The target is 6-pyruvoyl tetrahydropterin synthase from Thermoproteaceae: MRTCVELRGSISVAHKPAFSPTWSRVHGHDYYITVGICKEGYHEVVVDASAAGDRFKELLAKLDGKYLASSSEQTPLSADEVYIVPCEAKGVSGECLAKHIADLMGATWVRVCESAYASPCFYFER

The starting design is an 84-residue minibinder: SRAENIARRSKPFLFRAIKKFYGMEPEIVENISKNMTLNEMLAFLNAIQGIIARTKDKSEEVKEMKEEVKALMKELKEVLKALQ

Here is the predicted structure of the unmutated complex.
């Protein structure tokens, strides 16, 4: 059993998932992102929820409005238009984005949905 | 081991680079380092190298980081190849 704080937010980004047989061209998403910061067992306080929420907002602000590029990807866009995600594939997958957010937030789990409704969600858990 | 050595040497650089280029607090960076595999470290170093190549920051610090990431990536790739 775990006790968790859940944080929710969204970003609007573009990417070019060249690894995808169906959606390999540049396109955009409103990603709906949920993170869970957890401790094992019952805890009346897991983290300062307000401070964690502020860190999450700051991270989302760095991602929002950006082209998400993988480490192996080349793009003619300027540095202030690009956010580089440490992904090995040629393009940023939902799975890799979820892991990156978990790494930067120190989160136990992250869910990244490609829209609010009727679309895939990607899930990463440590 | 050689793998443990390169991991230990890469982490302080990753902490500095993630704070500088991704703007994350030290406690978050420490959580990253506890569970990061060698492949994950290489992916981060590669991303940092990409950021450095695109940055307008021409400071001596960034020039030094450019050389440091290159050296760390070279050795990390050699260690990973040897483990295959």
């Amino acid at each position: 059993m775990r006790t968790c704080v859940e944080l929710r937010g969204s970003i609007s980004v573009a990417h070019k998932p060249a690894f995808s047989p169906t959606w390999s061209r540049v396109h955009g998403h409103d990603y709906y992102i949920t993170v869970g910061i957890c401790k094992e067992g019952y805890h009346e306080v897991v983290v300062d929820a307000s401070a964690a929420g502020d860190r999450f907002k700051e991270l989302l602000a760095k991602l929002d409005g950006k082209y998400l590029a993988s480490s192996s990807e080349q793009t003619p866009l300027s540095a202030d238009e690009v956010y580089i995600v440490p992904c090995e594939a040629k393009g940023v997958s939902g799975e890799c984005l979820a892991k990156h957010i978990a790494d930067l937030m120190g989160a136990t789990w992250v869910r990244v949905c490609e829209s609010a409704y009727a679309s895939p969600c990607f899930y990463f858990e440590r | 081991s050689r793998a443990e050595n390169i991991a230990r040497r890469s982490k302080p650089f990753l902490f500095r680079a993630i704070k500088k280029f991704y703007g994350m607090e030290p406690e978050i960076v420490e959580n990253i380092s506890k569970n990061m595999t060698l492949n994950e470290m290489l992916a981060f170093l590669n991303a940092i190298q990409g950021i450095i190549a695109r940055t307008k920051d021409k400071s001596e610090e960034v020039k030094e980081m450019k050389e440091e990431v290159k050296a760390l990536m070279k050795e990390l790739k050699e260690v990973l190849k040897a483990l295959q």

The site spans a target helix bearing K99, H100, D103 and L104, a strand bearing Y83 and I84, and loops around S71 and P86. The binder sets Y22 from helix 1 against the strand and helix, while its helix 2 meets the target helix and its helix 3 reaches the loops. All structures and binding effects here are computed, and only experiments could confirm them.

The first step is M24R, in the loop after binder helix 1, and computed binding drops sharply. M24 rests against target L104, whereas the arginine variant has no reliable modelled placement. A charge is probably hard to accommodate beside this hydrophobic patch. The starting design remains the current lead.

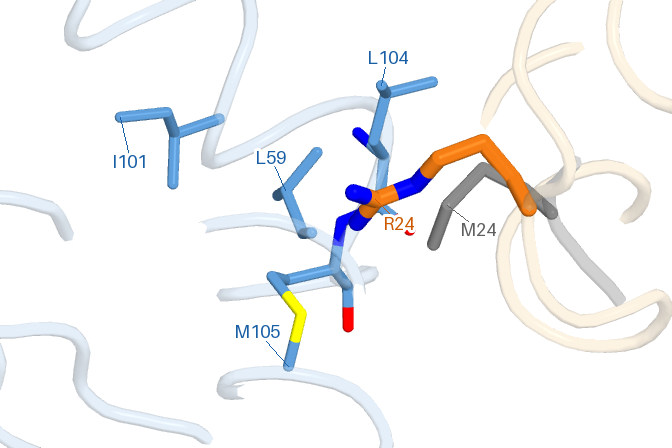
M24R overlaid on the earlier pose near target L59, I101, L104 and M105, with the old side chain gray, the new one orange and target residues blue. Only one of the repeated predictions is pictured each time, with dashes for its possible hydrogen bonds; the discussion ignores those that don't recur across predictions.

Next, N31D in helix 2 and I51T in helix 3 are strongly disfavored by the calculation. Beforehand, N31 grazes target G106 and I51 lies against target I84; afterwards, no dependable complex emerges. Smaller, polar threonine may suit I84 poorly, but the two effects cannot be separated.

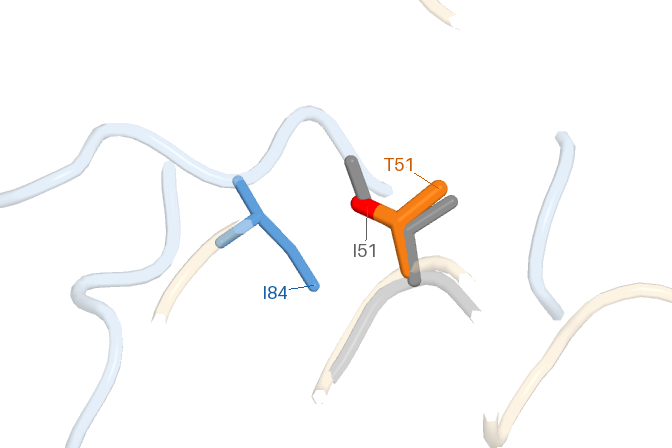
I51T overlaid on the earlier pose beside target I84.

With N46Q in helix 3, the design is predicted to bind more tightly and becomes the current lead. Both amides touch target S71, though the longer glutamine may reach that loop more comfortably. Elsewhere, binder N39 gains target E88, while I28 loses target R55 and M105 and F44 loses target H100, so the contacts offer no simple explanation.

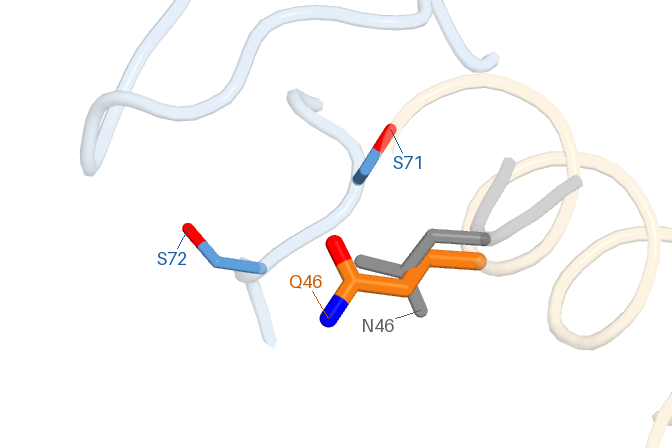
N46Q beside target S71 and S72.

F44W, also in helix 3, raises computed binding and is kept. Phenylalanine touches only target P86 in the lead, while tryptophan spans P86 and H100. Its larger ring plausibly bridges the target's loop and helix better.

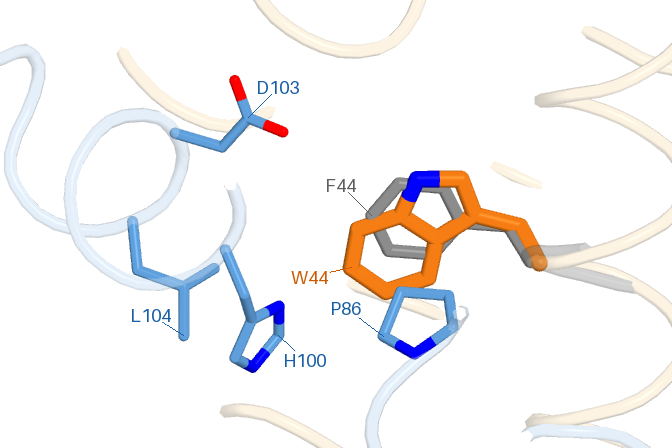
F44W among target P86, H100, D103 and L104.

The substitution I51M lowers computed binding and is set aside. Both side chains meet target I84, so the partner is unchanged. Branched isoleucine may simply fit more snugly than flexible methionine.

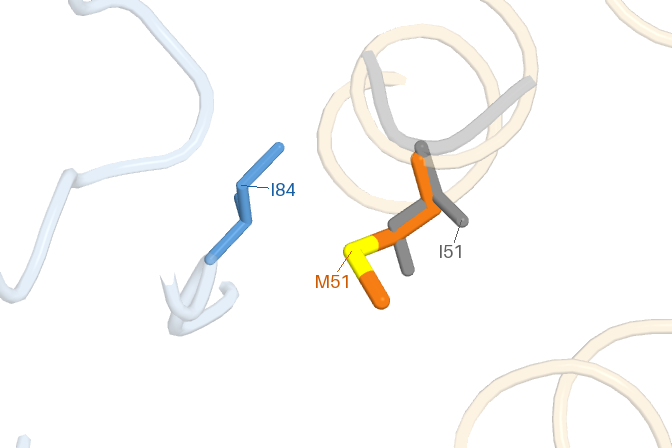
I51M beside target I84.

Pairing I32K in helix 2 with R54N in helix 3 gives a design predicted to bind more weakly, so the lead stands. Position 32 loses its contact with target D103, position 54 retains only a glancing touch on target A79, and binder I28 leaves target L104. Thinner packing at either end of the interface could be responsible.

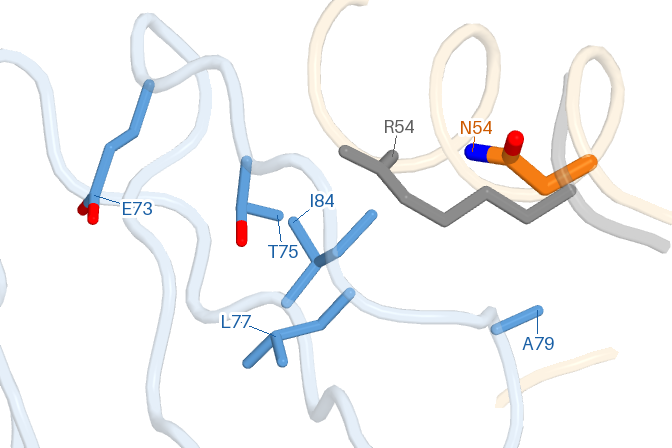
R54N near target E73, T75, L77, A79 and I84.

When Y22N is combined with G50I in helix 3, computed binding falls steeply. Y22 lies against target Y83 and H100 and makes hydrogen bonds involving target K62 and the I84 backbone, while G50 only skims I84. The variant cannot be placed with confidence. Losing the well-connected aromatic ring is a likely cause, although bulk at position 50 may contribute.

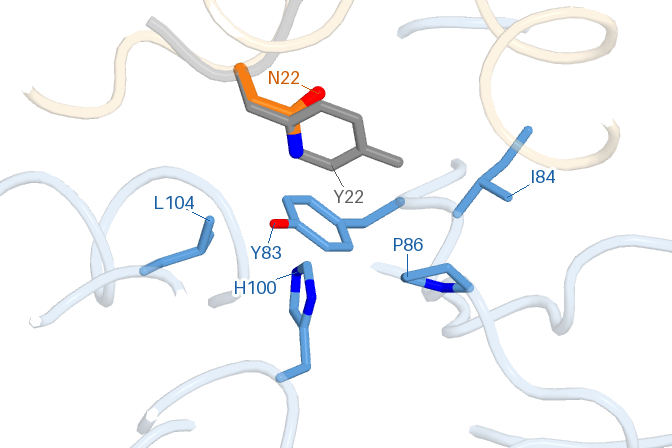
Y22N overlaid on the earlier pose among target Y83, I84, P86, H100 and L104.

N31E together with N39S in helix 3 is disfavored by the calculation, and neither is kept. In the lead, N31 has no steady partner and N39 lightly touches target E88. The variant docks differently, with E31 brushing target R25 and S39 against target W23. Because the whole pose shifts, a local explanation is uncertain.

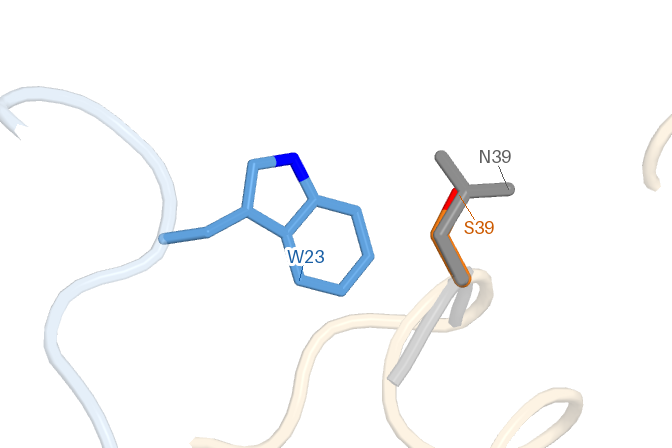
N39S near target W23, with the old binder overlaid on the new pose.

The next step joins M24A with G50N, and computed binding rises sharply; both enter the current lead. Alanine keeps little of methionine's contact with target L104. Where glycine scarcely reached target I84, N50 packs against it and hydrogen-bonds to the backbone of target S71 and E73. Binder A47 also gains packing against S71, and R54 bonds to the backbone of target L77. An amide suits exposed loop backbone, which could explain the gain, but neither substitution is tested alone.

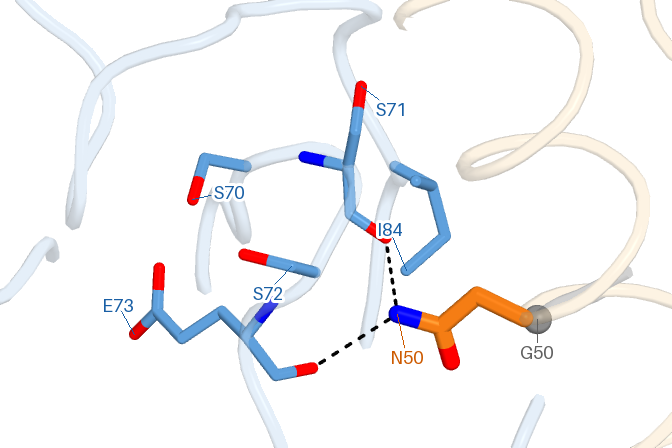
G50N beside target S70, S71, S72, E73 and I84.

S33L in helix 2 and M73I in helix 4 are favored by the calculation and carried forward together. Neither position has a steady target contact before or after, although binder E40 gains packing against target K99. The effect may be indirect, through the arrangement of the binder's own helices.

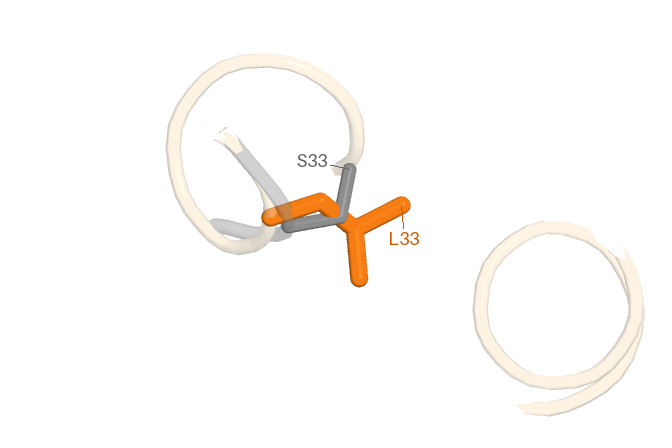
S33L, with no target residue close enough to be drawn.

Q46K leaves computed binding about level, so glutamine stays. Lysine keeps the contact with target S71 but loses the hydrogen bond to target S72, and binder N39 and R54 lose their packing against target E88 and A79. Since both long side chains serve, reach may matter more here than that bond.

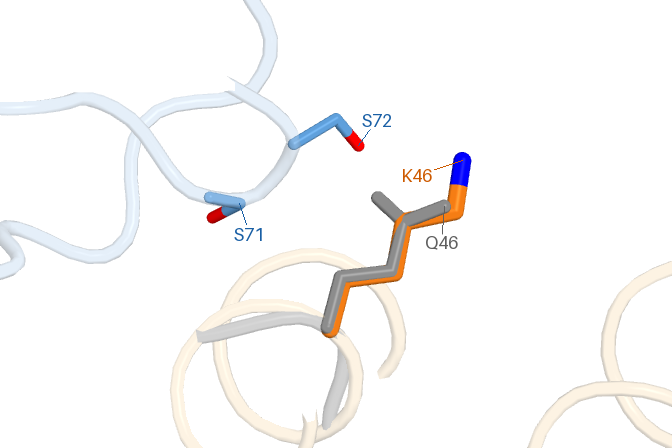
Q46K beside target S71 and S72.

With I32R, predicted binding is essentially unchanged, and the lead is retained. Isoleucine simply touches target D103; arginine forms a salt bridge with it but also presses close to the positive target R126. Attraction and repulsion may roughly cancel.

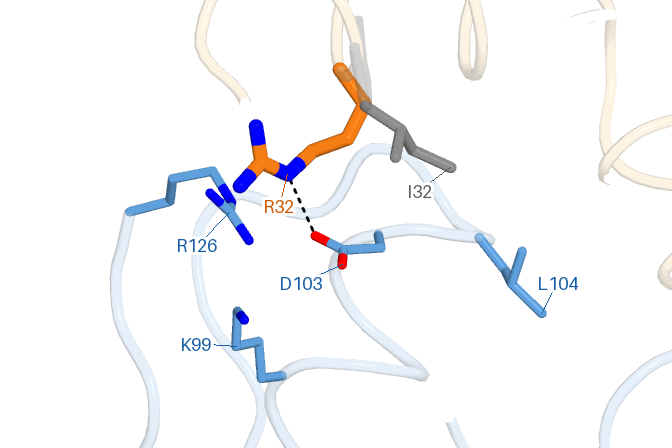
I32R among target K99, D103, L104 and R126.

At the same position, I32F is neither favored nor disfavored by the calculation, and isoleucine remains. The ring touches target L104 as well as D103, while binder E25 and I28 pick up target R55 and M105. Extra contact along this edge apparently adds little.

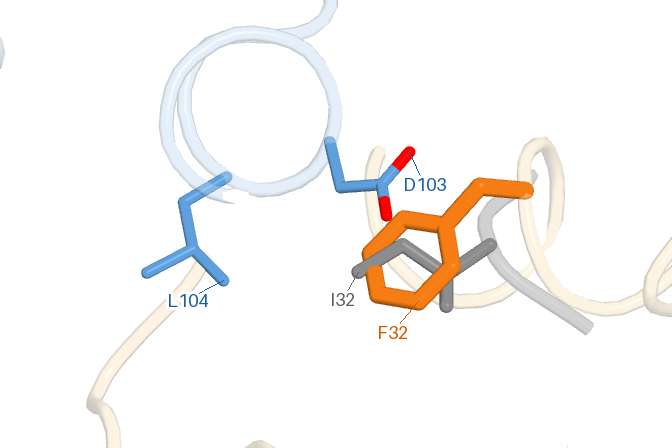
I32F beside target D103 and L104.

A design carrying A24W and, in helix 3, A43Q is predicted to bind more weakly and is dropped. W24 reaches target L59, K62 and L104, where alanine only grazed L104. Q43 keeps alanine's contacts with target S71 and P86 and extends to C87 and E88, adding hydrogen bonds. However, binder Y22, N39 and A47 lose packing against target L104, E88 and S71, respectively. One or both larger side chains may be unsettling their neighbors.

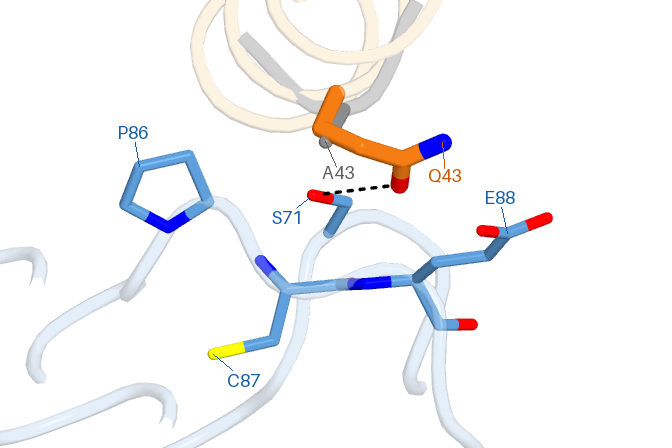
A43Q among target S71, P86, C87 and E88.

Combining A17G in helix 1 with N50Q makes little difference to computed binding, and neither is adopted. Position 17 has no steady target partner either way. Q50 preserves asparagine's contacts and adds a bond to the backbone of target S70, while binder A47 trades packing on target S71 for I84 and E40 loses packing on target K99. Either amide seems able to engage this loop.

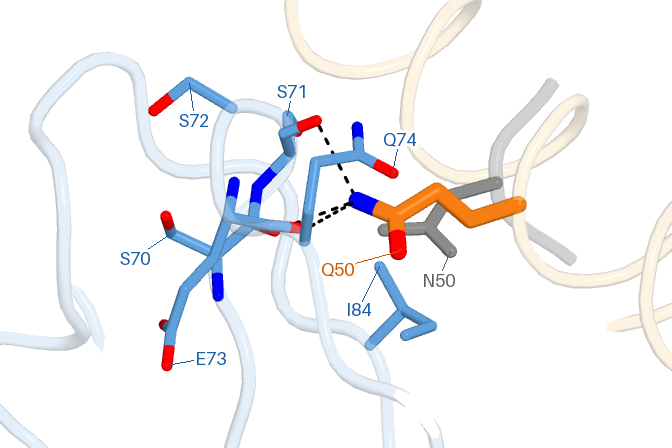
N50Q beside target S70 through Q74 and I84.

W44Y is predicted to bind about as tightly as the current lead, which keeps tryptophan. Tyrosine holds on to target P86 and exchanges packing against H100 for a hydrogen bond to target D103. The polar contact may compensate for the smaller ring.

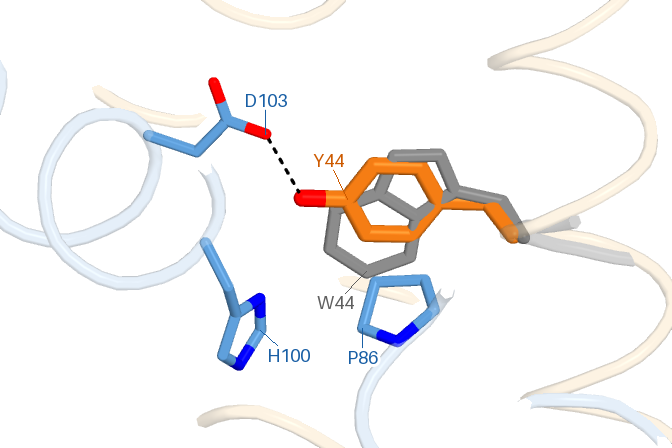
W44Y among target P86, H100 and D103.

The best design overall carries M24A, S33L, F44W, N46Q, G50N and M73I. It has a confidently modelled interface and is predicted to bind far more tightly than the start: SRAENIARRSKPFLFRAIKKFYGAEPEIVENILKNMTLNEMLAWLQAIQNIIARTKDKSEEVKEMKEEVKALIKELKEVLKALQ

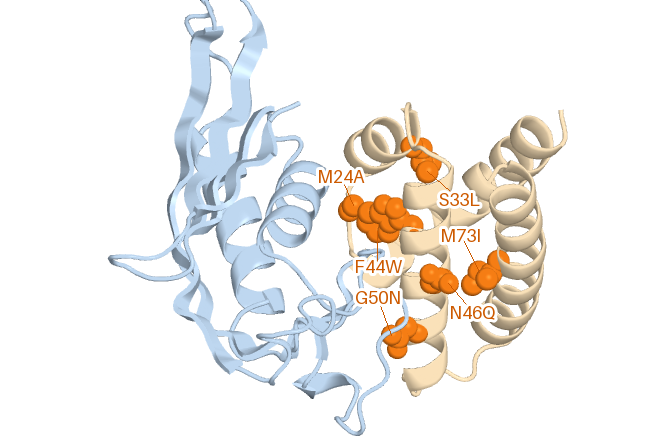
The final complex, with the target pale blue, the binder pale orange and side chains that differ from the start as orange spheres.

Against this target, the predictions favor an interface carried by binder Y22 and helix 3. Tyrosine at 22 covers target Y83, H100 and L104 while bonding to the strand's backbone. Tryptophan or tyrosine at 44 links target P86 to the neighboring helix, and isoleucine at 51 suits target I84. The target's S71 loop is best served by an amide at 50 and a long polar side chain at 46. Binder E40 and R54 complete the modelled interface at target K99 and L77, while position 32 tolerates isoleucine, phenylalanine or arginine.

The calculations argue against arginine at 24 and methionine at 51. With less certainty, because the evidence comes from paired substitutions, they also discourage shortening Y22 or R54, making position 51 polar, and crowding positions 24 and 43, where the best design has alanines.